# Mutating a minibinder against V-type ATP synthase subunit F

The binder covers a largely hydrophobic surface of V-type ATP synthase subunit F from Bacillota, made up of β-strands and their neighbouring helices and loops. The binder itself has 83 residues and three helices.

Target sequence: MAGKKGDLAIIGDRDSVLLAKAVGLAVFDETDPEKASRLIHRLAREEYKVIFLTEPLFAACGEAVAQYKSETFPAIIPIPDSHGTSGVAMANIKANVEKAIGADILFAEEK

Starting binder: SEEIKEILQIIKDWAKRVKKIVKFVANKEWLFNFLEFIKAYVKLMGIENPDAKKEAEEVIEFIEEVQEKTKKEIKKEEEEKNN

Modelled complex:
């Protein structure tokens, strides 16, 4: 039985991940989409359960994000940068999450 | 959906650790907004997975507790700045 290495990771630009380090996330400073995509696959193999991506990486790593859409682990969650407003940034993130899982939304209304 | 409940538990445990360190977080406005995003995602998980709705609601309530503590600490810092 493989043990867990970590549960929660964040991938993004230095300023965003530095803030997340203070709250106990495993931080990965990466902005190149190809390298970030490989990192997403590595973290999935290391059994991370949740990966936070800054919004630019979430958009740029579409193939890697899509690969895990039908998988429960890891859950890939877009986040704003360190200076985003919660109102506008929240709306964008909700729309992106709904798009990412939109094909499965019919099952979300099931009891 | 046992896997969804596991994700929710992981987020809840993380939020518990964050609650203990809120006063030491340098950018509390960022923390509050970050928690808003996590809360929105947890709401969606509860909608998509009705068998985990109870767990999602528990996580949301706890995240709101962390957010209230964060707002309290922001107000405290404003008072200290005005001295």
């Amino acid at each position: 039985m493989a043990g867990k290495k970590g549960d929660l990771a964040i991938i993004g630009d230095r300023d965003s991940v530095l803030l997340a380090k203070a709250v106990g996330l495993a931080v990965f400073d990466e902005t190149d989409p190809e390298k970030a995509s490989r990192l997403i696959h590595r973290l999935a193999r290391e059994e991370y359960k949740v990966i936070f991506l800054t919004e630019p990486l979430f958009a740029a790593c579409g193939e890697a994000v899509a690969q895990y859409k039908s998988e429960t682990f890891p859950a890939i969650i877009p986040i704003p940068d360190s200076h985003g407003t919660s109102g506008v940034a929240m709306a964008n993130i909700k729309a992106n999450v709904e798009k990412a899982i939109g094909a499965d939304i019919l099952f979300a209304e099931e009891k | 959906s046992e896997e969804i409940k596991e994700i929710l538990q992981i987020i809840k445990d993380w939020a518990k650790r964050v609650k203990k360190i809120v006063k030491f977080v340098a950018n509390k406005e960022w923390l509050f907004n970050f928690l808003e995003f996590i809360k929105a995602y947890v709401k969606l998980m509860g909608i998509e997975n009705p068998d985990a709705k109870k767990e999602a609601e528990e996580v949301i309530e706890f995240i709101e507790e962390v957010q209230e503590k964060t707002k309290k600490e922001i107000k405290k810092e404003e008072e200290e700045k005005n001295n």

All structures and outcomes here are computed predictions, and none has been checked at the bench. Each design is made from, and compared with, the best one so far, called the parent.

## 1. E3K, E6G and W30F

On binder helix 1, Glu3 touches target Thr72 and Phe73, and Glu6 touches that same phenylalanine. On helix 2, Trp30 covers target Leu19, Ala20 and Val23. The binder bearing all three mutations is predicted to underperform the parent. No reliable pose emerges, and the loss cannot be assigned to any one change.

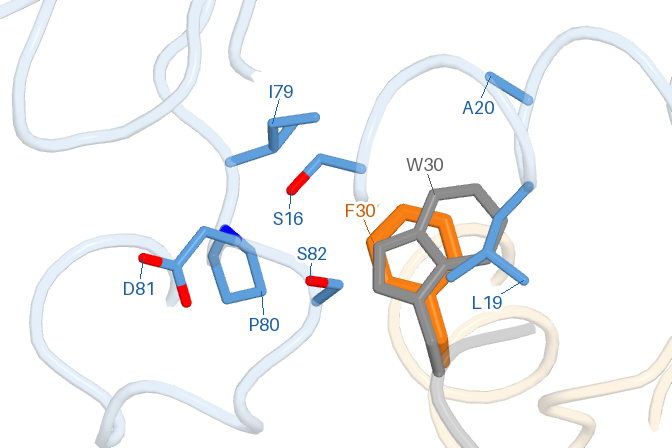
W30F near target Leu19, Ala20 and Pro80, with the old side chain in gray, the new one in orange and target residues in blue. In every panel, a dashed line is a polar contact in that particular model; the text follows the consensus of the predictions, so the two can differ.

## 2. I21V

Binder Ile21, in helix 1, only grazes target Ala22 and Val23. In silico, I21V should not appreciably alter affinity. Valine brushes Ala22 alone, so the missing methyl group probably contributes little. The parent stays.

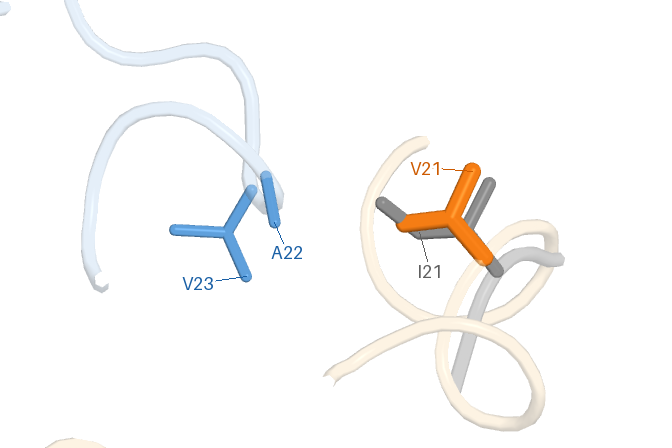
I21V beside target Ala22 and Val23.

## 3. Y41M

Binder Tyr41, in helix 2, lies against the target strand carrying Ala75 and Ile77. If you make Y41M, predicted binding goes down. The variant cannot be placed with confidence; a flexible chain may cover this strand less well than a flat ring.

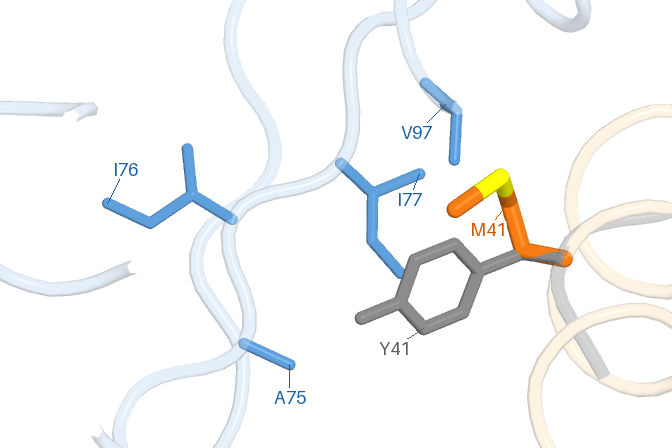
Y41M laid onto the parent's pose, near target Ala75, Ile76 and Ile77.

## 4. E6K, W30Q and P50E

Binder Glu6 touches target Phe73, binder Trp30 covers target Leu19, Ala20 and Val23, and Pro50, in a binder loop, has no lasting contact. The binder bearing these mutations is predicted to fall far below the parent. Its pose is uncertain. Putting a polar amide against a hydrophobic patch is a plausible cause, though it is not isolated here.

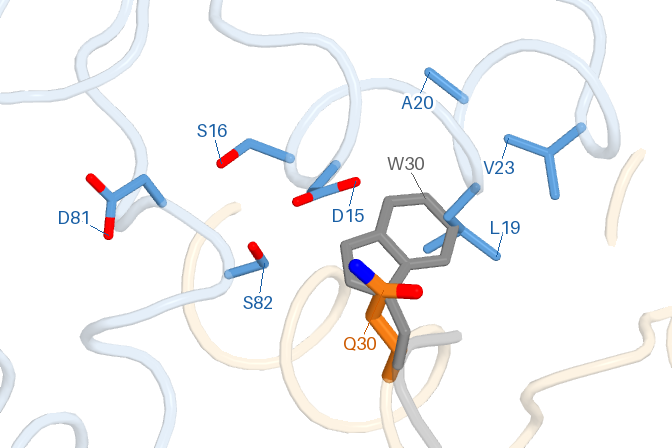
W30Q near target Leu19, Ala20 and Val23.

## 5. I7R

Binder Ile7, in helix 1, rests on the target loop at Thr72 and Phe73. In silico, I7R should lower affinity. There is no dependable pose to inspect, but a long, charged side chain probably suits this spot less well than a compact hydrocarbon.

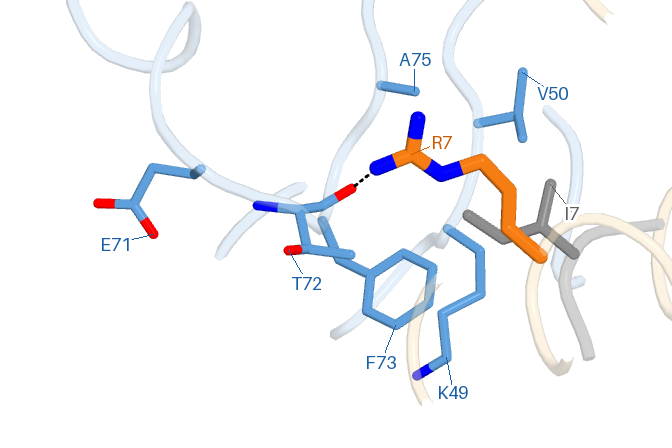
I7R near target Lys49, Thr72 and Phe73.

## 6. F37M

Binder Phe37, in helix 2, contacts target Ile79, Pro80, Ala89 and Met90. If you make F37M, modelled binding stays put. Methionine keeps all these partners except Ile79, suggesting that a nonpolar chain can stand in for the ring. The mutation is not carried forward.

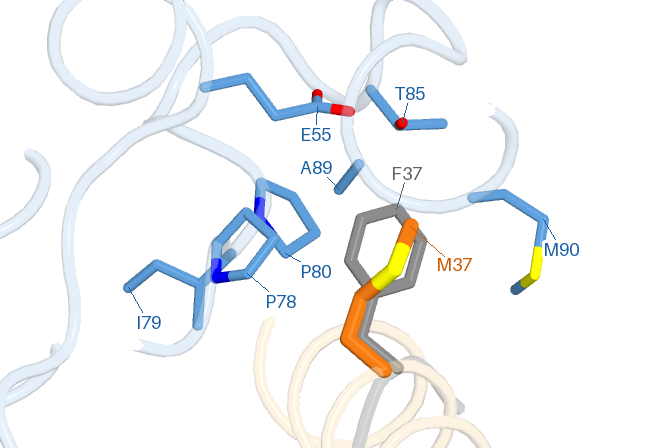
F37M among target Ile79, Pro80, Ala89 and Met90.

## 7. W30N

Binder Trp30, lying over target Leu19, Ala20 and Val23, now changes alone. The binder bearing W30N is predicted to underperform the parent by a wide margin. No convincing complex forms. This isolates position 30 as important, probably because small, polar asparagine cannot bury the hydrophobic surface that an indole covers.

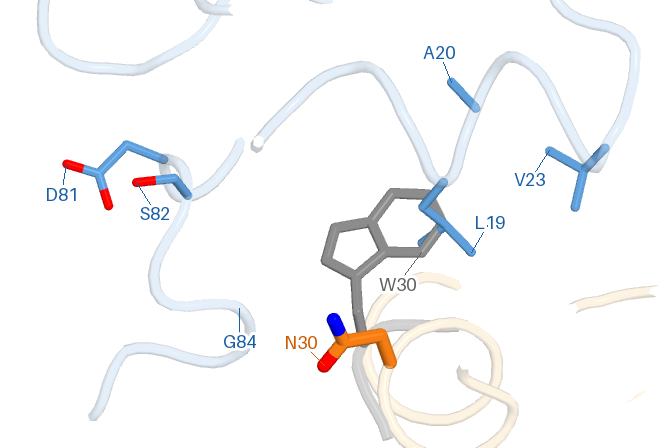
W30N beside target Leu19, Ala20 and Val23.

## 8. P50Y

Binder Pro50 sits in a loop without a consistent target partner. In silico, P50Y should leave affinity about the same. Tyrosine finds no regular partner either, which likely explains the indifference, and proline is retained.

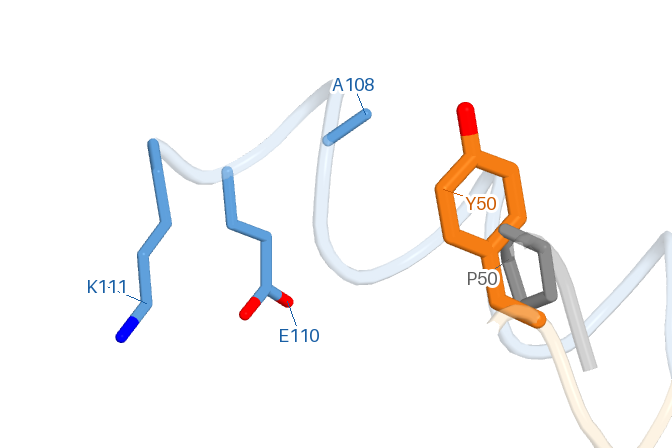
P50Y with target Ala108, Glu110 and Lys111.

## 9. Y41W

Binder Tyr41 rests on target Ala75 and Ile77. If you make Y41W, predicted binding holds level. Tryptophan covers the same pair, which, set against the methionine result, suggests a preference for an aromatic ring. The starting binder remains the parent.

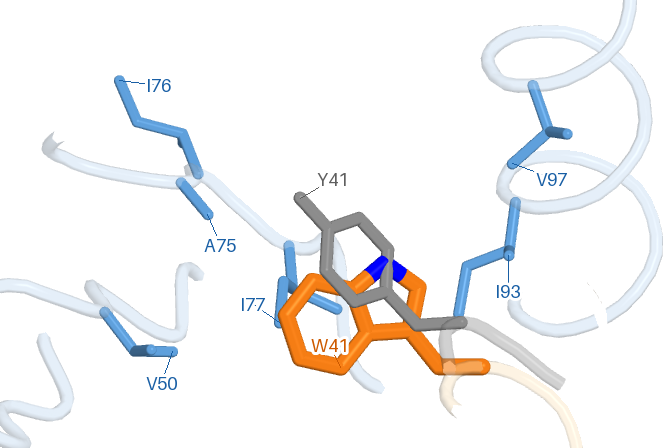
Y41W near target Ala75, Ile77 and Ile93.

## 10. F34M

Binder Phe34, in helix 2, meets target Leu25, Phe52 and Ile79. The binder bearing F34M is predicted to outperform the parent, and it becomes the new parent.

Methionine keeps target Phe52 and Ile79 but gives up Leu25. Elsewhere, binder Ile7 reaches target Ala75, and binder Trp30 settles against target Pro80 and hydrogen-bonds to its backbone. The slimmer, more flexible side chain may let the rest of the interface seat better.

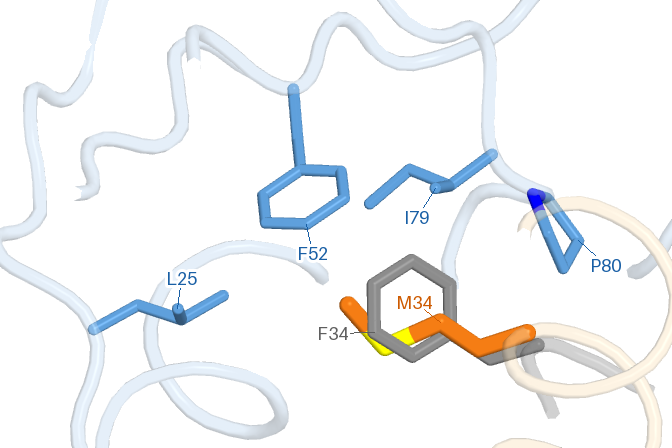
F34M among target Leu25, Phe52, Ile79 and Pro80.

## 11. K75A

Binder Lys75, in helix 3, makes no persistent contact with the target. In silico, K75A should make little difference to affinity. Alanine is equally uninvolved, as expected away from the interface, and is not kept.

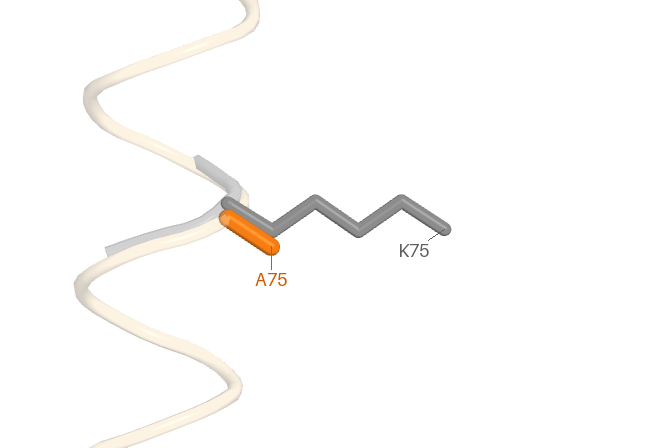
K75A, with no target residue close enough to draw.

## 12. V18I

Binder Val18, in helix 1, touches target Val23. If you make V18I, computed binding drops.

Isoleucine still touches target Val23, but binder Trp14 loses its hydrogen bond to that residue's backbone. Binder Asn27 leaves target Leu19, and binder Trp30 leaves target Ala20. Gains elsewhere, including a hydrogen bond from binder Glu3 to target Thr72, apparently do not compensate. The extra methyl group may nudge a snug region out of alignment.

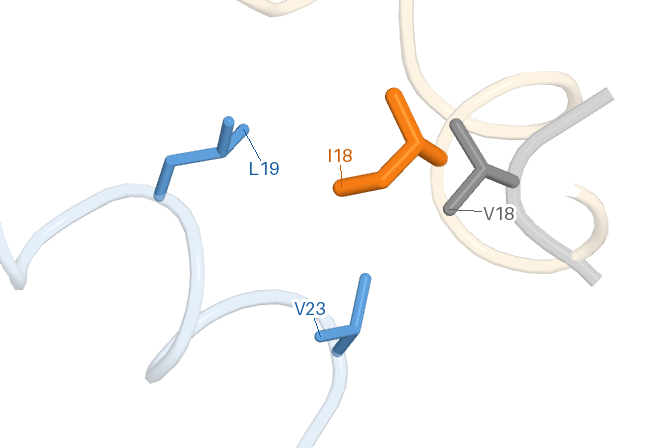
V18I beside target Leu19 and Val23.

## 13. W14F, N33G and F37S

Binder Trp14, in helix 1, contacts target Leu8, Val23 and Leu25 and hydrogen-bonds to the Val23 backbone. Binder Asn33 skims target Pro80. In this parent, binder Phe37 spans target Glu55, Pro78 to Pro80, Thr85, Ala89 and Met90. The binder bearing all three mutations is predicted to perform like the parent, which stays.

The pose shifts. Binder Phe14 lacks the hydrogen bond but adds target Phe52, while Gly33 and Ser37 hardly reach the target. Binder Glu6 trades target Phe73 for a salt bridge with target Lys49, and binder Ile7 gains target Val50. These gains may offset the lost packing.

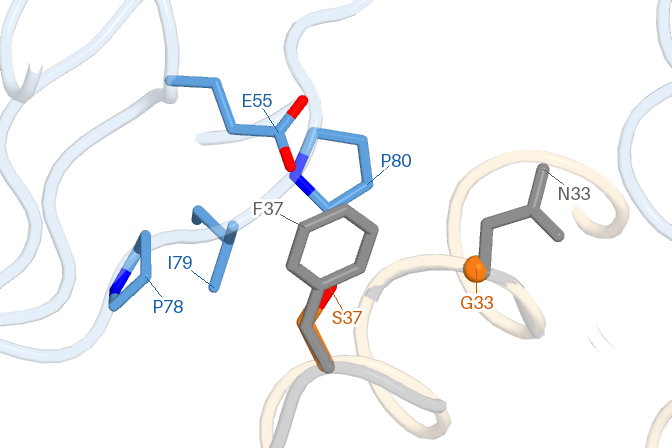
F37S and N33G near target Glu55, Pro78, Ile79 and Pro80, with the parent laid onto the new pose.

## 14. I7K, N27S and M34L

Binder Ile7 contacts target Thr72, Phe73 and Ala75, binder loop residue Asn27 touches target Leu19, and binder Met34 meets target Phe52 and Ile79. In silico, these mutations should lower affinity sharply. No trustworthy pose results. Lysine at position 7 echoes the unfavorable arginine, although the other two changes may contribute.

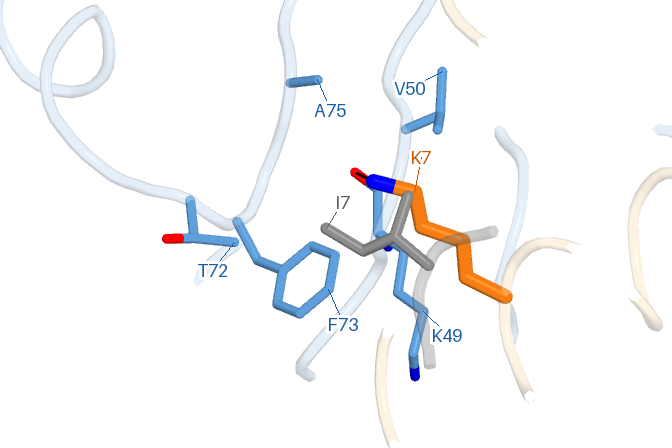
I7K near target Lys49, Thr72, Phe73 and Ala75.

## 15. W14F, M34F and F37N

Binder Trp14 lies on target Leu8, Val23 and Leu25, binder Met34 on target Phe52 and Ile79, and binder Phe37 on the patch around target Pro80 and Met90. If you make these mutations together, predicted binding goes down.

Binder Phe14 again adds target Phe52 and loses the backbone hydrogen bond, while binder Phe34 adds target Leu19 and Pro80. Binder Asn37 hydrogen-bonds to the target Pro78 backbone but retains packing only with Met90. Binder Val18 and Asn27 lose their contacts. Undoing F34M plausibly explains part of the decline, but the effects are not separable.

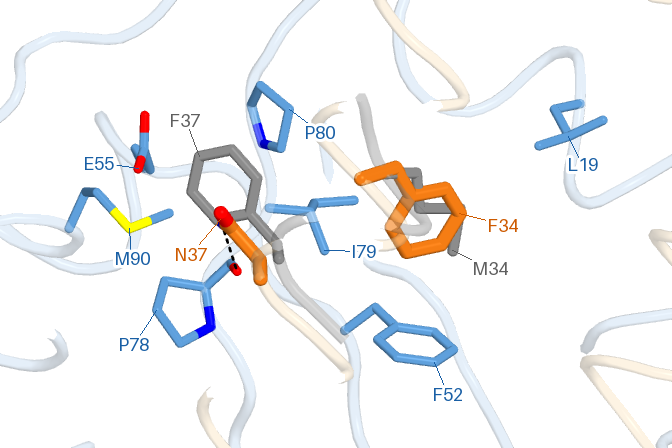
F37N and M34F near target Phe52, Pro78, Ile79 and Met90.

## 16. I7L, I38T and E80A

Binder Ile7 contacts target Thr72, Phe73 and Ala75. Binder Ile38, in helix 2, touches target Phe52, and Glu80, in binder helix 3, has no stable partner. The binder bearing these mutations is predicted to outperform the parent, and all three are carried forward.

Leu7 keeps the same target partners, Thr38 only brushes target Phe52 and Ile77, and Ala80 stays off the interface. Binder Trp14 gains target Phe52 and binder Ile21 now rests on target Val23, while binder Ile10 leaves target Asp7. A smaller residue 38 may make room for Trp14, but no single mutation can be credited.

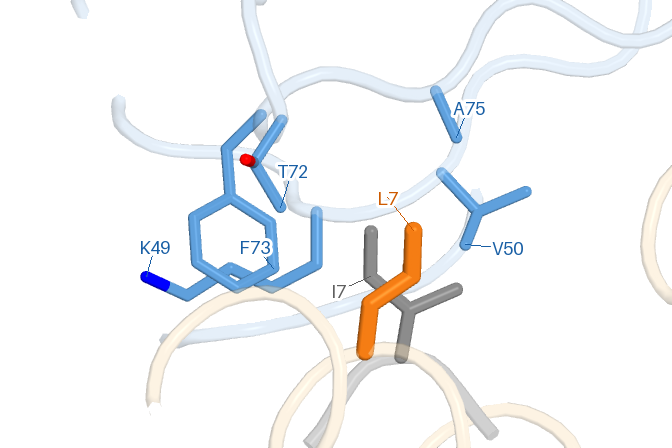
I7L near target Thr72, Phe73 and Ala75.

## 17. Y41F

In the new parent, binder Tyr41 lies on target Ala75 and Ile77. In silico, Y41F should leave affinity essentially unchanged. Phenylalanine keeps both contacts, so the hydroxyl appears dispensable. Tyrosine is retained.

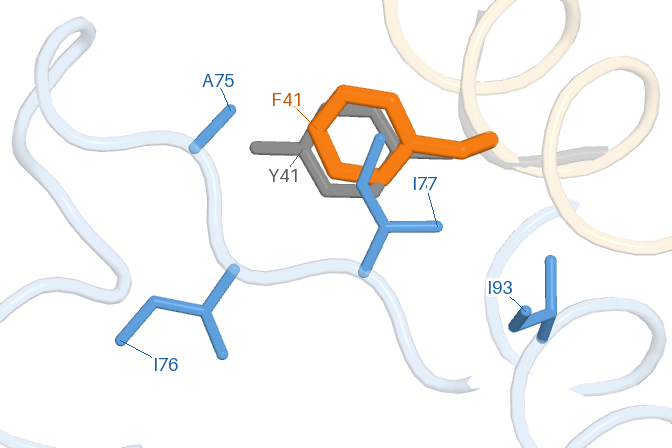
Y41F beside target Ala75, Ile76, Ile77 and Ile93.

## The best design and what the target wants

Design 16 is the best overall. It carries I7L, F34M, I38T and E80A, has a confidently modelled interface, and is predicted to bind far better than the starting binder.

Final binder: SEEIKELLQIIKDWAKRVKKIVKFVANKEWLFNMLEFTKAYVKLMGIENPDAKKEAEEVIEFIEEVQEKTKKEIKKEEEAKNN

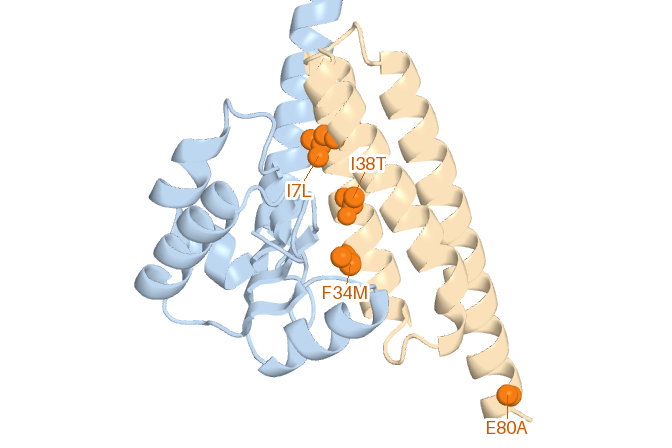
The final complex, with the target in pale blue, the binder in pale orange and side chains that differ from the start as orange spheres.

The predictions favor a mostly hydrophobic face on binder helices 1 and 2. Position 30 does best with tryptophan, which covers target Leu19, Ala20 and Val23 and hydrogen-bonds to the target Pro80 backbone; every design replacing it fares worse. Binder position 41 prefers an aromatic ring over target Ala75 and Ile77, with tyrosine, phenylalanine and tryptophan comparable and methionine poorer. At binder position 34, facing target Phe52 and Ile79, methionine is instead favored over phenylalanine.

Binder position 7 suits leucine or isoleucine against target Thr72 and Phe73, and the predictions argue against a positive charge there. At binder position 18, they favor valine over the bulkier isoleucine next to target Val23.

Binder Trp14 and Phe37 make broad contacts but allow some change: methionine serves at 37, and one design replacing both holds level in a shifted pose. Single mutations at the binder's fringe or off the interface, at positions 21, 50 and 75, bring no predicted gain.